Client: My target is a bacterial RNA polymerase sigma factor, with this sequence: MVAIVDPDEDLVRRVGQGDPAAAQTLVSRKLPRILSLAQRMLGDAVEAEDVAQETMLKAWRQAPRWTPGKARFDTWLHRVALNLCYDRLRRRREIPTDTPPDRPDEGPAPDRGLLAAETGVRVTAALKRLPDRQREAIVLCHYQELSNIDAAALMEISVEALESLLSRGRRALRLALSDIGPGSIRGDGR

The starting design is a 66-residue minibinder: SREELLQQARLNEDPIRIVARLITAFADSAANSGGDEGEREAARARTAIEVYPGHRRDYAETLRRL

The two are predicted to dock like this:
Amino acid sequence: MVAIVDPDEDLVRRVGQGDPAAAQTLVSRKLPRILSLAQRMLGDAVEAEDVAQETMLKAWRQAPRWTPGKARFDTWLHRVALNLCYDRLRRRREIPTDTPPDRPDEGPAPDRGLLAAETGVRVTAALKRLPDRQREAIVLCHYQELSNIDAAALMEISVEALESLLSRGRRALRLALSDIGPGSIRGDGR
Amino acid sequence: SREELLQQARLNEDPIRIVARLITAFADSAANSGGDEGEREAARARTAIEVYPGHRRDYAETLRRL
Repeated sequence: MVAIVDPDEDLVRRVGQGDPAAAQTLVSRKLPRILSLAQRMLGDAVEAEDVAQETMLKAWRQAPRWTPGKARFDTWLHRVALNLCYDRLRRRREIPTDTPPDRPDEGPAPDRGLLAAETGVRVTAALKRLPDRQREAIVLCHYQELSNIDAAALMEISVEALESLLSRGRRALRLALSDIGPGSIRGDGR
Repeated sequence: SREELLQQARLNEDPIRIVARLITAFADSAANSGGDEGEREAARARTAIEVYPGHRRDYAETLRRL
């Protein structure tokens, strides 16, 4: 069996040895993707930061014990973040605390203007209305750019089931965002 | 371009916030844990303290280029 090539193997080893420069690099490399994943899954910036912080904390604790050769570190990291997202989504359904917040004052969107910020809000709302597994499929394949094979493995489903989730999720987003045009959610297969 | 630098500045701001939270989390865990686990958490807190200025330097460099 050919060993799995993991671009993070050396970085994770050095983080596990207590190297601060490696730890800084791990945060710079991984945090934006994990924040984006959590924001897309949860639709709440405060909860997304909580997930990202806990994900990075777990990564830091795991690095000294990381065993290379079986799975990529990035795959494990995505699974940690997704599990934390699902813990929060499950709590919302058990105790309905998900009042659709009026988003606080939008942060500045200086380069894209108010229309771009409004478009981002609408995409977030549309993702939030998807069934959880459809949203996850879209987030992994479109926004995180994982292959269908890798996303299906993370989701513990067949590639065929993943493709069905993507098809349904993309259709729902297309309908919800029809007045914006397909470029806003690029990669939906139209 | 200016737009790319502004986006980079935002990306560098997030690590500053998250690392600050990690410092507190590791320090609190160290205070609440005993023995070897407490020492490992304290070492993680110290590493996070060393990491923090690096992210601040990256942020400052991006802003200076604007």

How does it sit?

Consultant: All structures and outcomes here are computed predictions, not measurements. Two binder helices lie against a helical face of the target. The first sets Ile18, Leu22 and Phe26 against a hydrophobic stretch including target Leu31, Met56, Leu57 and Trp60, while its Arg17 and Arg21 reach acidic residues. The second runs past target Arg61, Trp60, Pro20 and Gln24. We compare each candidate with the parent sequence, the best design so far, which changes only when a candidate beats it.

Client: Binder Thr47 rests against target Pro20 and Trp60. Tell me whether T47F gains or loses affinity.

Consultant: It loses a great deal of predicted affinity, and has no reliable placement on the target. A phenyl ring is probably too bulky for the space threonine occupies.

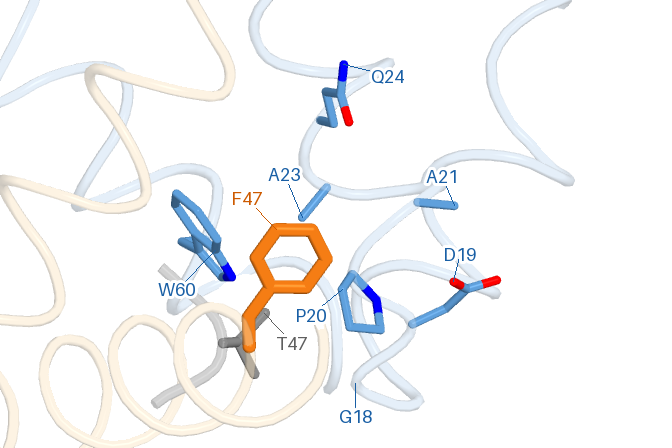
T47F laid onto the parent's pose near target Pro20 and Trp60, with the old side chain gray, the new one orange and target residues blue. Dashes in these pictures mark polar contacts in a single prediction; the text counts only contacts that most of the models share.

Client: Binder Leu22 touches target Met56, Leu57 and Trp60. Is my colleague right that L22F binds more poorly than the parent sequence?

Consultant: The predictions agree, by a wide margin, and leave the binding arrangement uncertain. Both side chains are hydrophobic, so this patch seems to need leucine's size and shape as well.

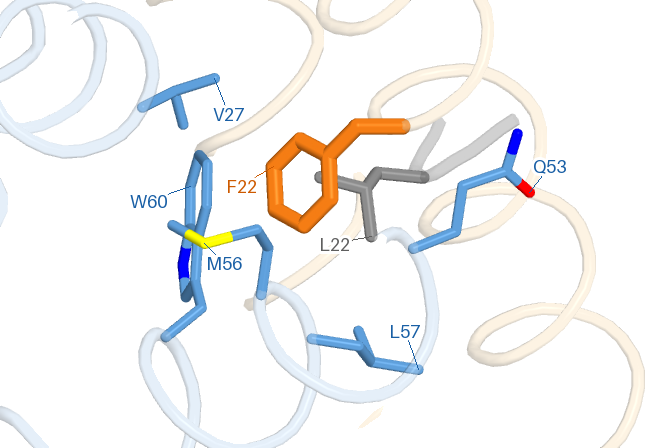
L22F beside target Met56, Leu57 and Trp60.

Client: Binder Pro15 meets target Val27 and Leu31, and binder Glu41 forms a salt bridge with target Arg61. Is P15F+E41Y worse at binding?

Consultant: Yes, it is predicted to be far worse, with no dependable pose. Phenylalanine may crowd the contact, and tyrosine gives up the charge pair; either could be responsible.

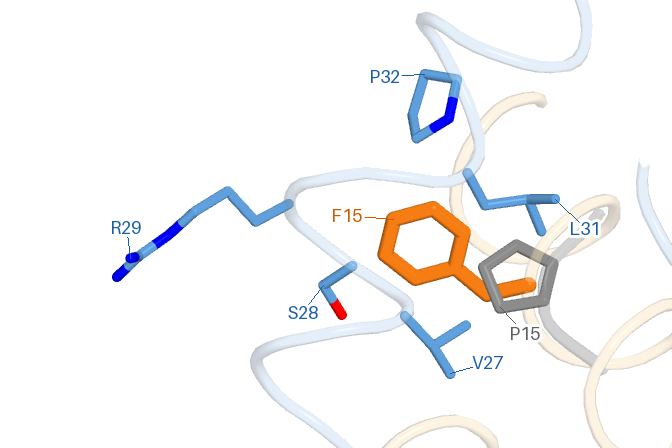
P15F laid onto the parent's pose near target Val27 and Leu31.

Client: Binder Arg44 lies against target Arg61, positive beside positive. Is binding gained or reduced with R44E?

Consultant: Sharply reduced in the prediction, and the complex becomes uncertain. Opposite charges look attractive on paper, but arginine's long chain and flat tip may supply packing that outweighs the repulsion.

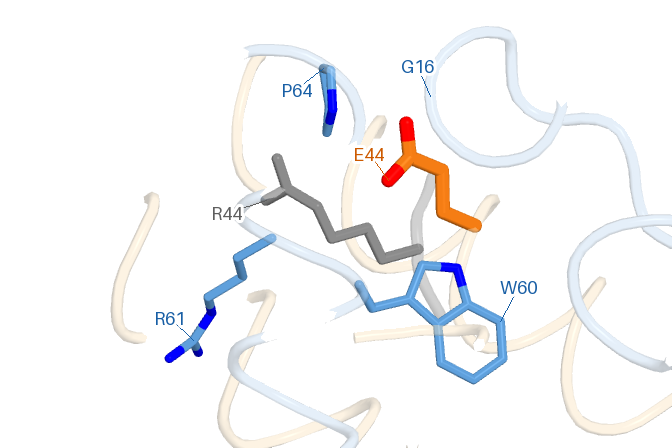
R44E laid onto the parent's pose near target Trp60 and Arg61.

Client: Binder Glu3 has no steady contact, Asp14 touches target Leu35 near Glu49, and Ile18 meets target Leu31 and Gln53. In what direction, if any, would E3R+D14E+I18L move binding?

Consultant: Steeply downward, as modelled, with no trustworthy placement. A longer acid might approach target Glu49 too closely, or leucine's different branching might fit poorly. The swaps cannot be separated.

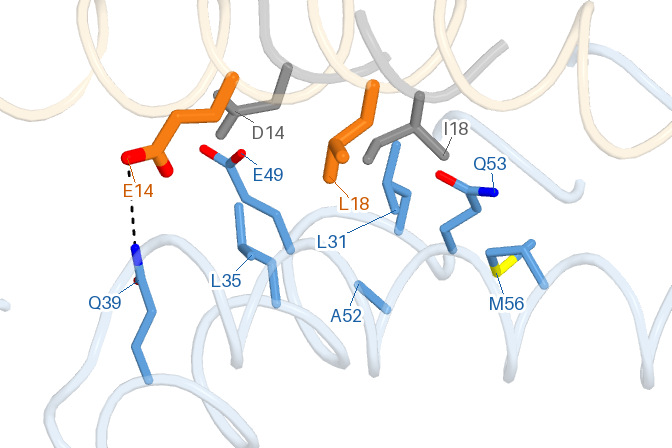
I18L and D14E near target Leu31, Leu35, Glu49 and Gln53.

Client: Binder Arg10 has no lasting contact, Ile18 touches target Leu31 and Gln53, and Val51 sits among target Pro20, Ala23, Gln24 and Trp60. Is R10F+I18N+V51F an upgrade?

Consultant: No, it's a large predicted downgrade, without a settled pose. Asparagine makes a hydrophobic contact polar, and phenylalanine may overfill valine's site. Both are plausible causes.

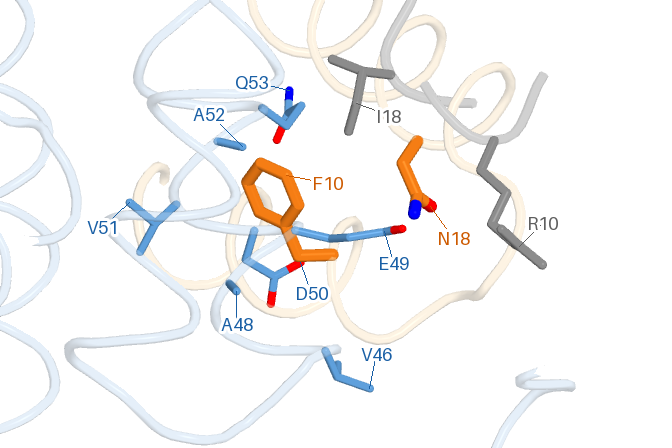
I18N and R10F laid onto the parent's pose near target Glu49 and Gln53.

Client: Binder Arg17 forms a salt bridge with target Glu49. Does R17Y gain or lose affinity?

Consultant: It loses heavily in predicted affinity, and its placement is unclear. Tyrosine can hydrogen bond but has no positive charge, so this lone swap suggests the salt bridge matters.

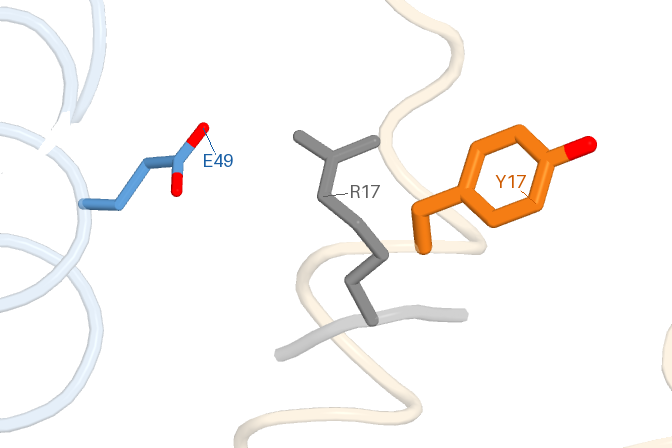
R17Y beside target Glu49.

Client: Binder Asn32 has no steady partner, and His55 lies against target Gln24 and Val27. My colleague thinks N32R+H55F binds more poorly. What is your opinion?

Consultant: No, it is predicted to bind more strongly, and becomes the parent sequence. Phe55 keeps both contacts, while Arg32 makes no steady ones. Binder Leu22 picks up target Gln53, while binder Val19 and Val51 lose target Val27 and Ala23, respectively. A less polar ring may suit Val27, though neither swap can take sole credit.

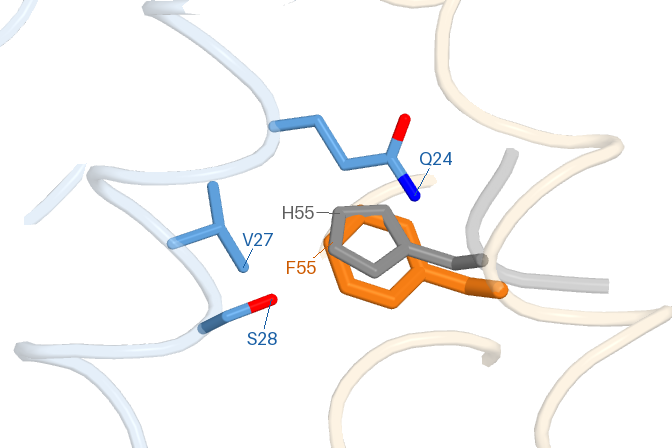
H55F beside target Gln24, Val27 and Ser28.

Client: Binder Ile49 has no consistent target contact. Is I49R worse at binding than the parent sequence?

Consultant: Yes, far worse by prediction, with no reliable arrangement. The contacts don't explain why.

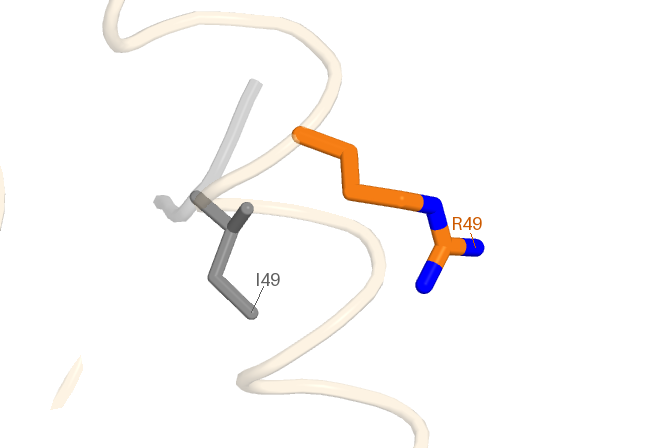
I49R laid onto the parent's pose, with no target residue close enough to draw.

Client: Binder Leu22 now touches target Gln53, Met56 and Leu57, and Glu41 still pairs with target Arg61. Is binding gained or reduced with L22Q+E41M?

Consultant: Predicted binding is greatly reduced, and the pose is in doubt. Glutamine brings a polar amide to a greasy patch, and methionine cannot form the salt bridge. Either could hurt.

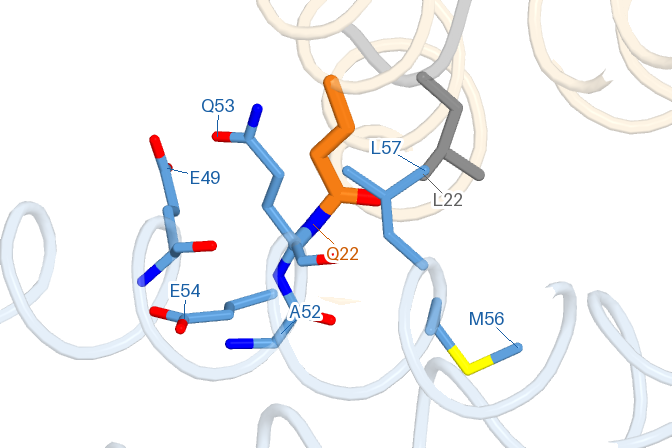
L22Q near target Gln53, Met56 and Leu57.

Client: Binder Ala48 touches target Trp60, and Val51 meets target Pro20 and Gln24. Which way, if any, would A48V+V51H move binding?

Consultant: Far downward in the prediction, leaving no convincing placement. Both swaps add bulk where the helix lies close to the target, so crowding is a reasonable guess.

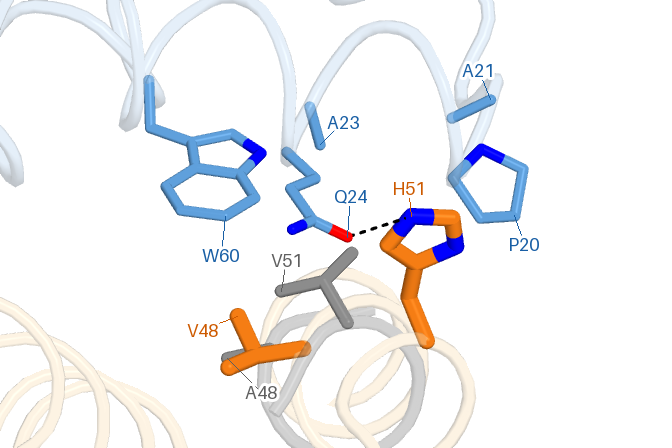
V51H and A48V near target Pro20, Gln24 and Trp60.

Client: Binder Phe26 rests on target Leu57 and Trp60, while Asp58 just grazes target Gln24. Is F26K+D58L an upgrade?

Consultant: No, it's a severe predicted downgrade, and the complex is poorly defined. I suspect the charged lysine replacing a ring on hydrophobic surface, although D58L may contribute.

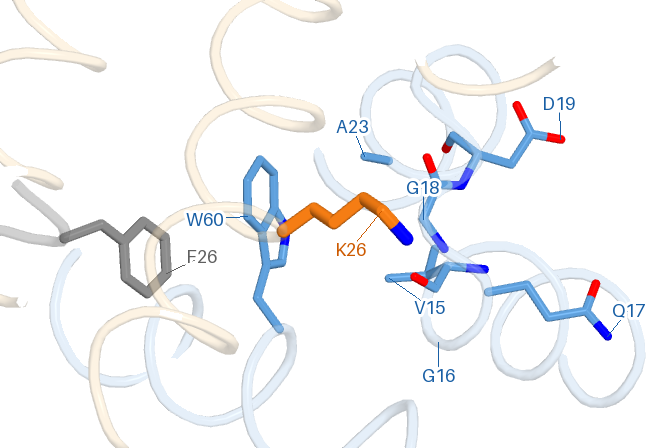
F26K laid onto the parent's pose near target Ala23 and Trp60.

Client: Binder Arg17 pairs with target Glu49, Arg44 lies against target Arg61, and Glu50 touches target Pro20. Tell me whether R17V+R44Y+E50R gains or loses affinity.

Consultant: It loses much of its predicted affinity and lacks a dependable pose. Replacing either arginine alone is already costly, so both are suspects; this says little about E50R.

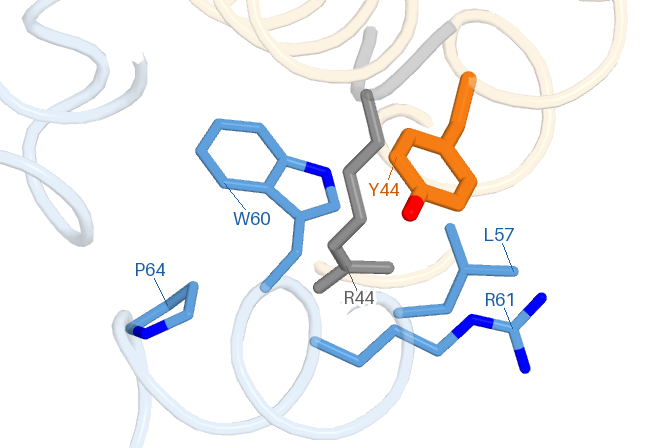
R44Y near target Leu57, Trp60 and Arg61.

Client: Binder Arg21 bridges to target Glu49 and Asp50 and touches Gln53, while binder Glu41 pairs with target Arg61. Is it true, as my colleague thinks, that R21H+E41W binds more poorly?

Consultant: Yes, much more poorly in the prediction, with its placement unresolved. Histidine is shorter and mostly neutral, and tryptophan is uncharged, so lost salt bridges on both helices are the likely cause.

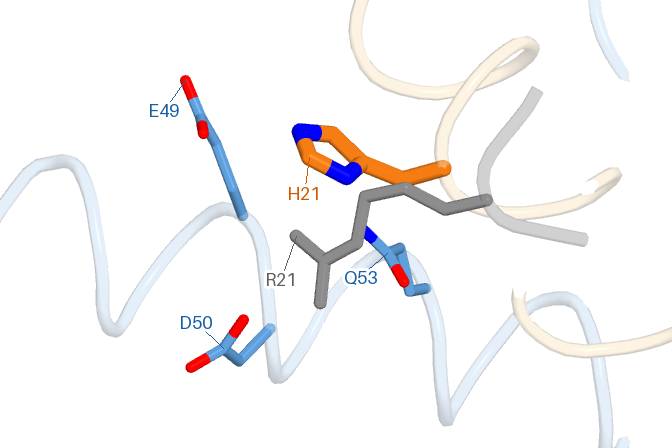
R21H beside target Glu49, Asp50 and Gln53.

Client: Binder Glu13, Asp36 and Ile49 all lack steady target contacts. Is E13M+D36E+I49R worse at binding?

Consultant: No, it is predicted to be better, and becomes the parent sequence. None of the new residues holds a steady contact. Binder Val19 regains target Val27 and binder Val51 regains target Ala23, while binder Leu22 loses target Gln53. Those shifts offer no clear explanation. Since I49R alone fares so badly, its effect apparently depends on the accompanying swaps.

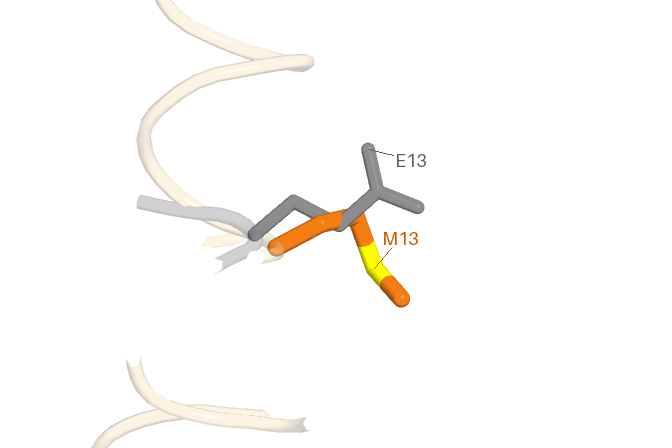
E13M, with no target residue close enough to draw.

Client: Binder Pro15 now touches only target Leu31. Is binding gained or reduced with P15T?

Consultant: Gained, by prediction, so this is the new parent sequence. Thr15 keeps the Leu31 contact. Binder Leu11 reaches target Pro32, and binder Leu22 adds target Gln53 and Trp60, while the regained Val19 and Val51 contacts disappear again. Threonine stays compact but frees the backbone from proline's ring, which may let the helix settle better.

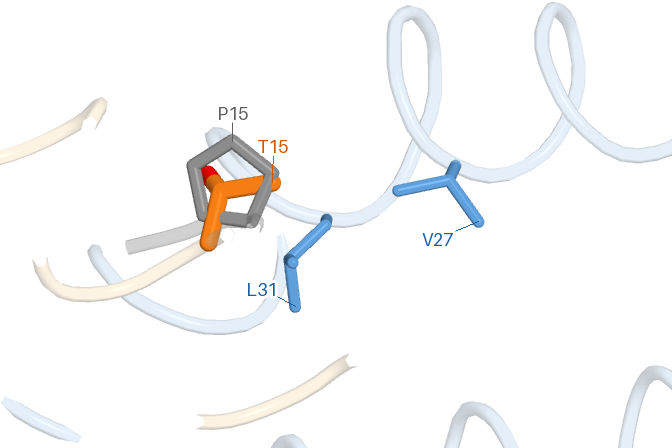
P15T beside target Val27 and Leu31.

Client: Binder Met13, Ala45 and Pro53 make no lasting target contacts. In what direction, if any, would M13E+A45L+P53Q move binding?

Consultant: Predicted binding stays about where it is, so the parent sequence stands. The new residues also lack steady contacts. Binder Ala25 gains target Leu57, and binder Val51 gains target Ala23 and Trp60, without evident benefit. Met13 seems dispensable, at least in this combination.

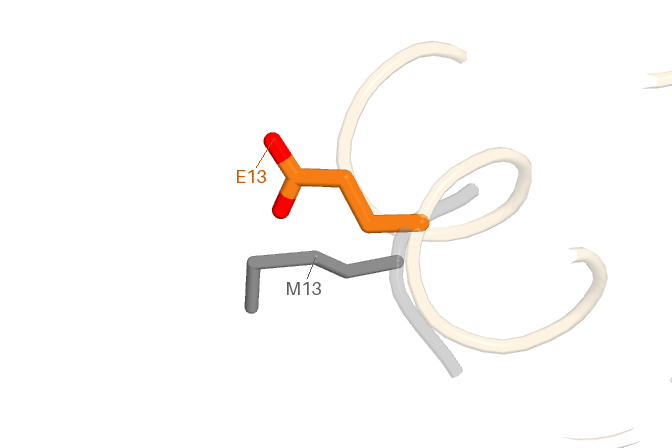
M13E, with no target residue near enough to show.

Client: Binder Glu3 brushes target Ala116, Arg10 has no steady partner, and Phe55 lies against target Gln24 and Val27. Is E3F+R10M+F55I an upgrade?

Consultant: No, it's a predicted downgrade and is not kept. Phe3 rests against target Ala116 and Met10 has no steady contact, while Ile55 only skims target Gln24, Val27 and Ser28. Binder Val51 trades target Pro20 for Ala23. Isoleucine probably covers less surface than the ring, though the other swaps may share the blame.

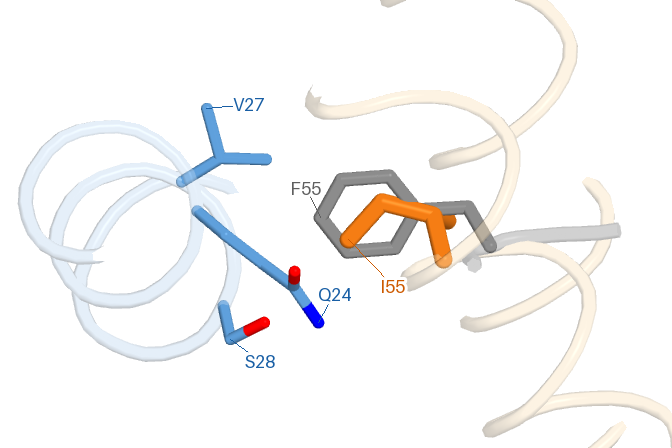
F55I beside target Gln24, Val27 and Ser28.

Client: Which design comes out best overall?

Consultant: The one carrying E13M+P15T+N32R+D36E+I49R+H55F, predicted to bind far better than the start, with a confidently modelled interface. Its sequence is: SREELLQQARLNMDTIRIVARLITAFADSAARSGGEEGEREAARARTAREVYPGFRRDYAETLRRL

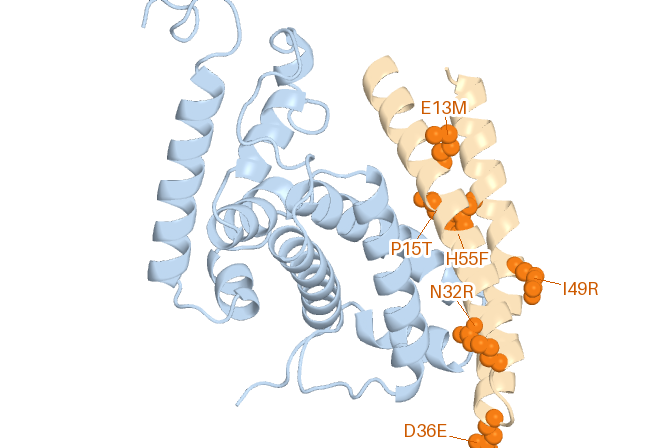
The final complex, with the target pale blue, the binder pale orange and side chains that differ from the start as orange spheres.

Client: What does this target want from a binder?

Consultant: The predictions favor well-fitted hydrophobic side chains flanked by salt bridges. Binder Ile18, Leu22 and Phe26 cover target Leu31, Met56, Leu57 and Trp60, and compact Thr47 and Val51 sit against target Pro20. Binder Arg17 and Arg21 supply positive charge to target Glu49 and Asp50, while Glu41 and Arg44 meet target Arg61. Threonine is favored over proline at binder position 15, and probably phenylalanine at 55, beside target Gln24 and Val27.

The predictions argue against aromatic bulk at binder positions 22 and 47, removing the charge at 17, and reversing it at 44. Evidence against polar residues at 18, 22 and 26, larger ones at 48 and 51, and neutral ones at 21 and 41 is less certain, because those swaps come only in combinations.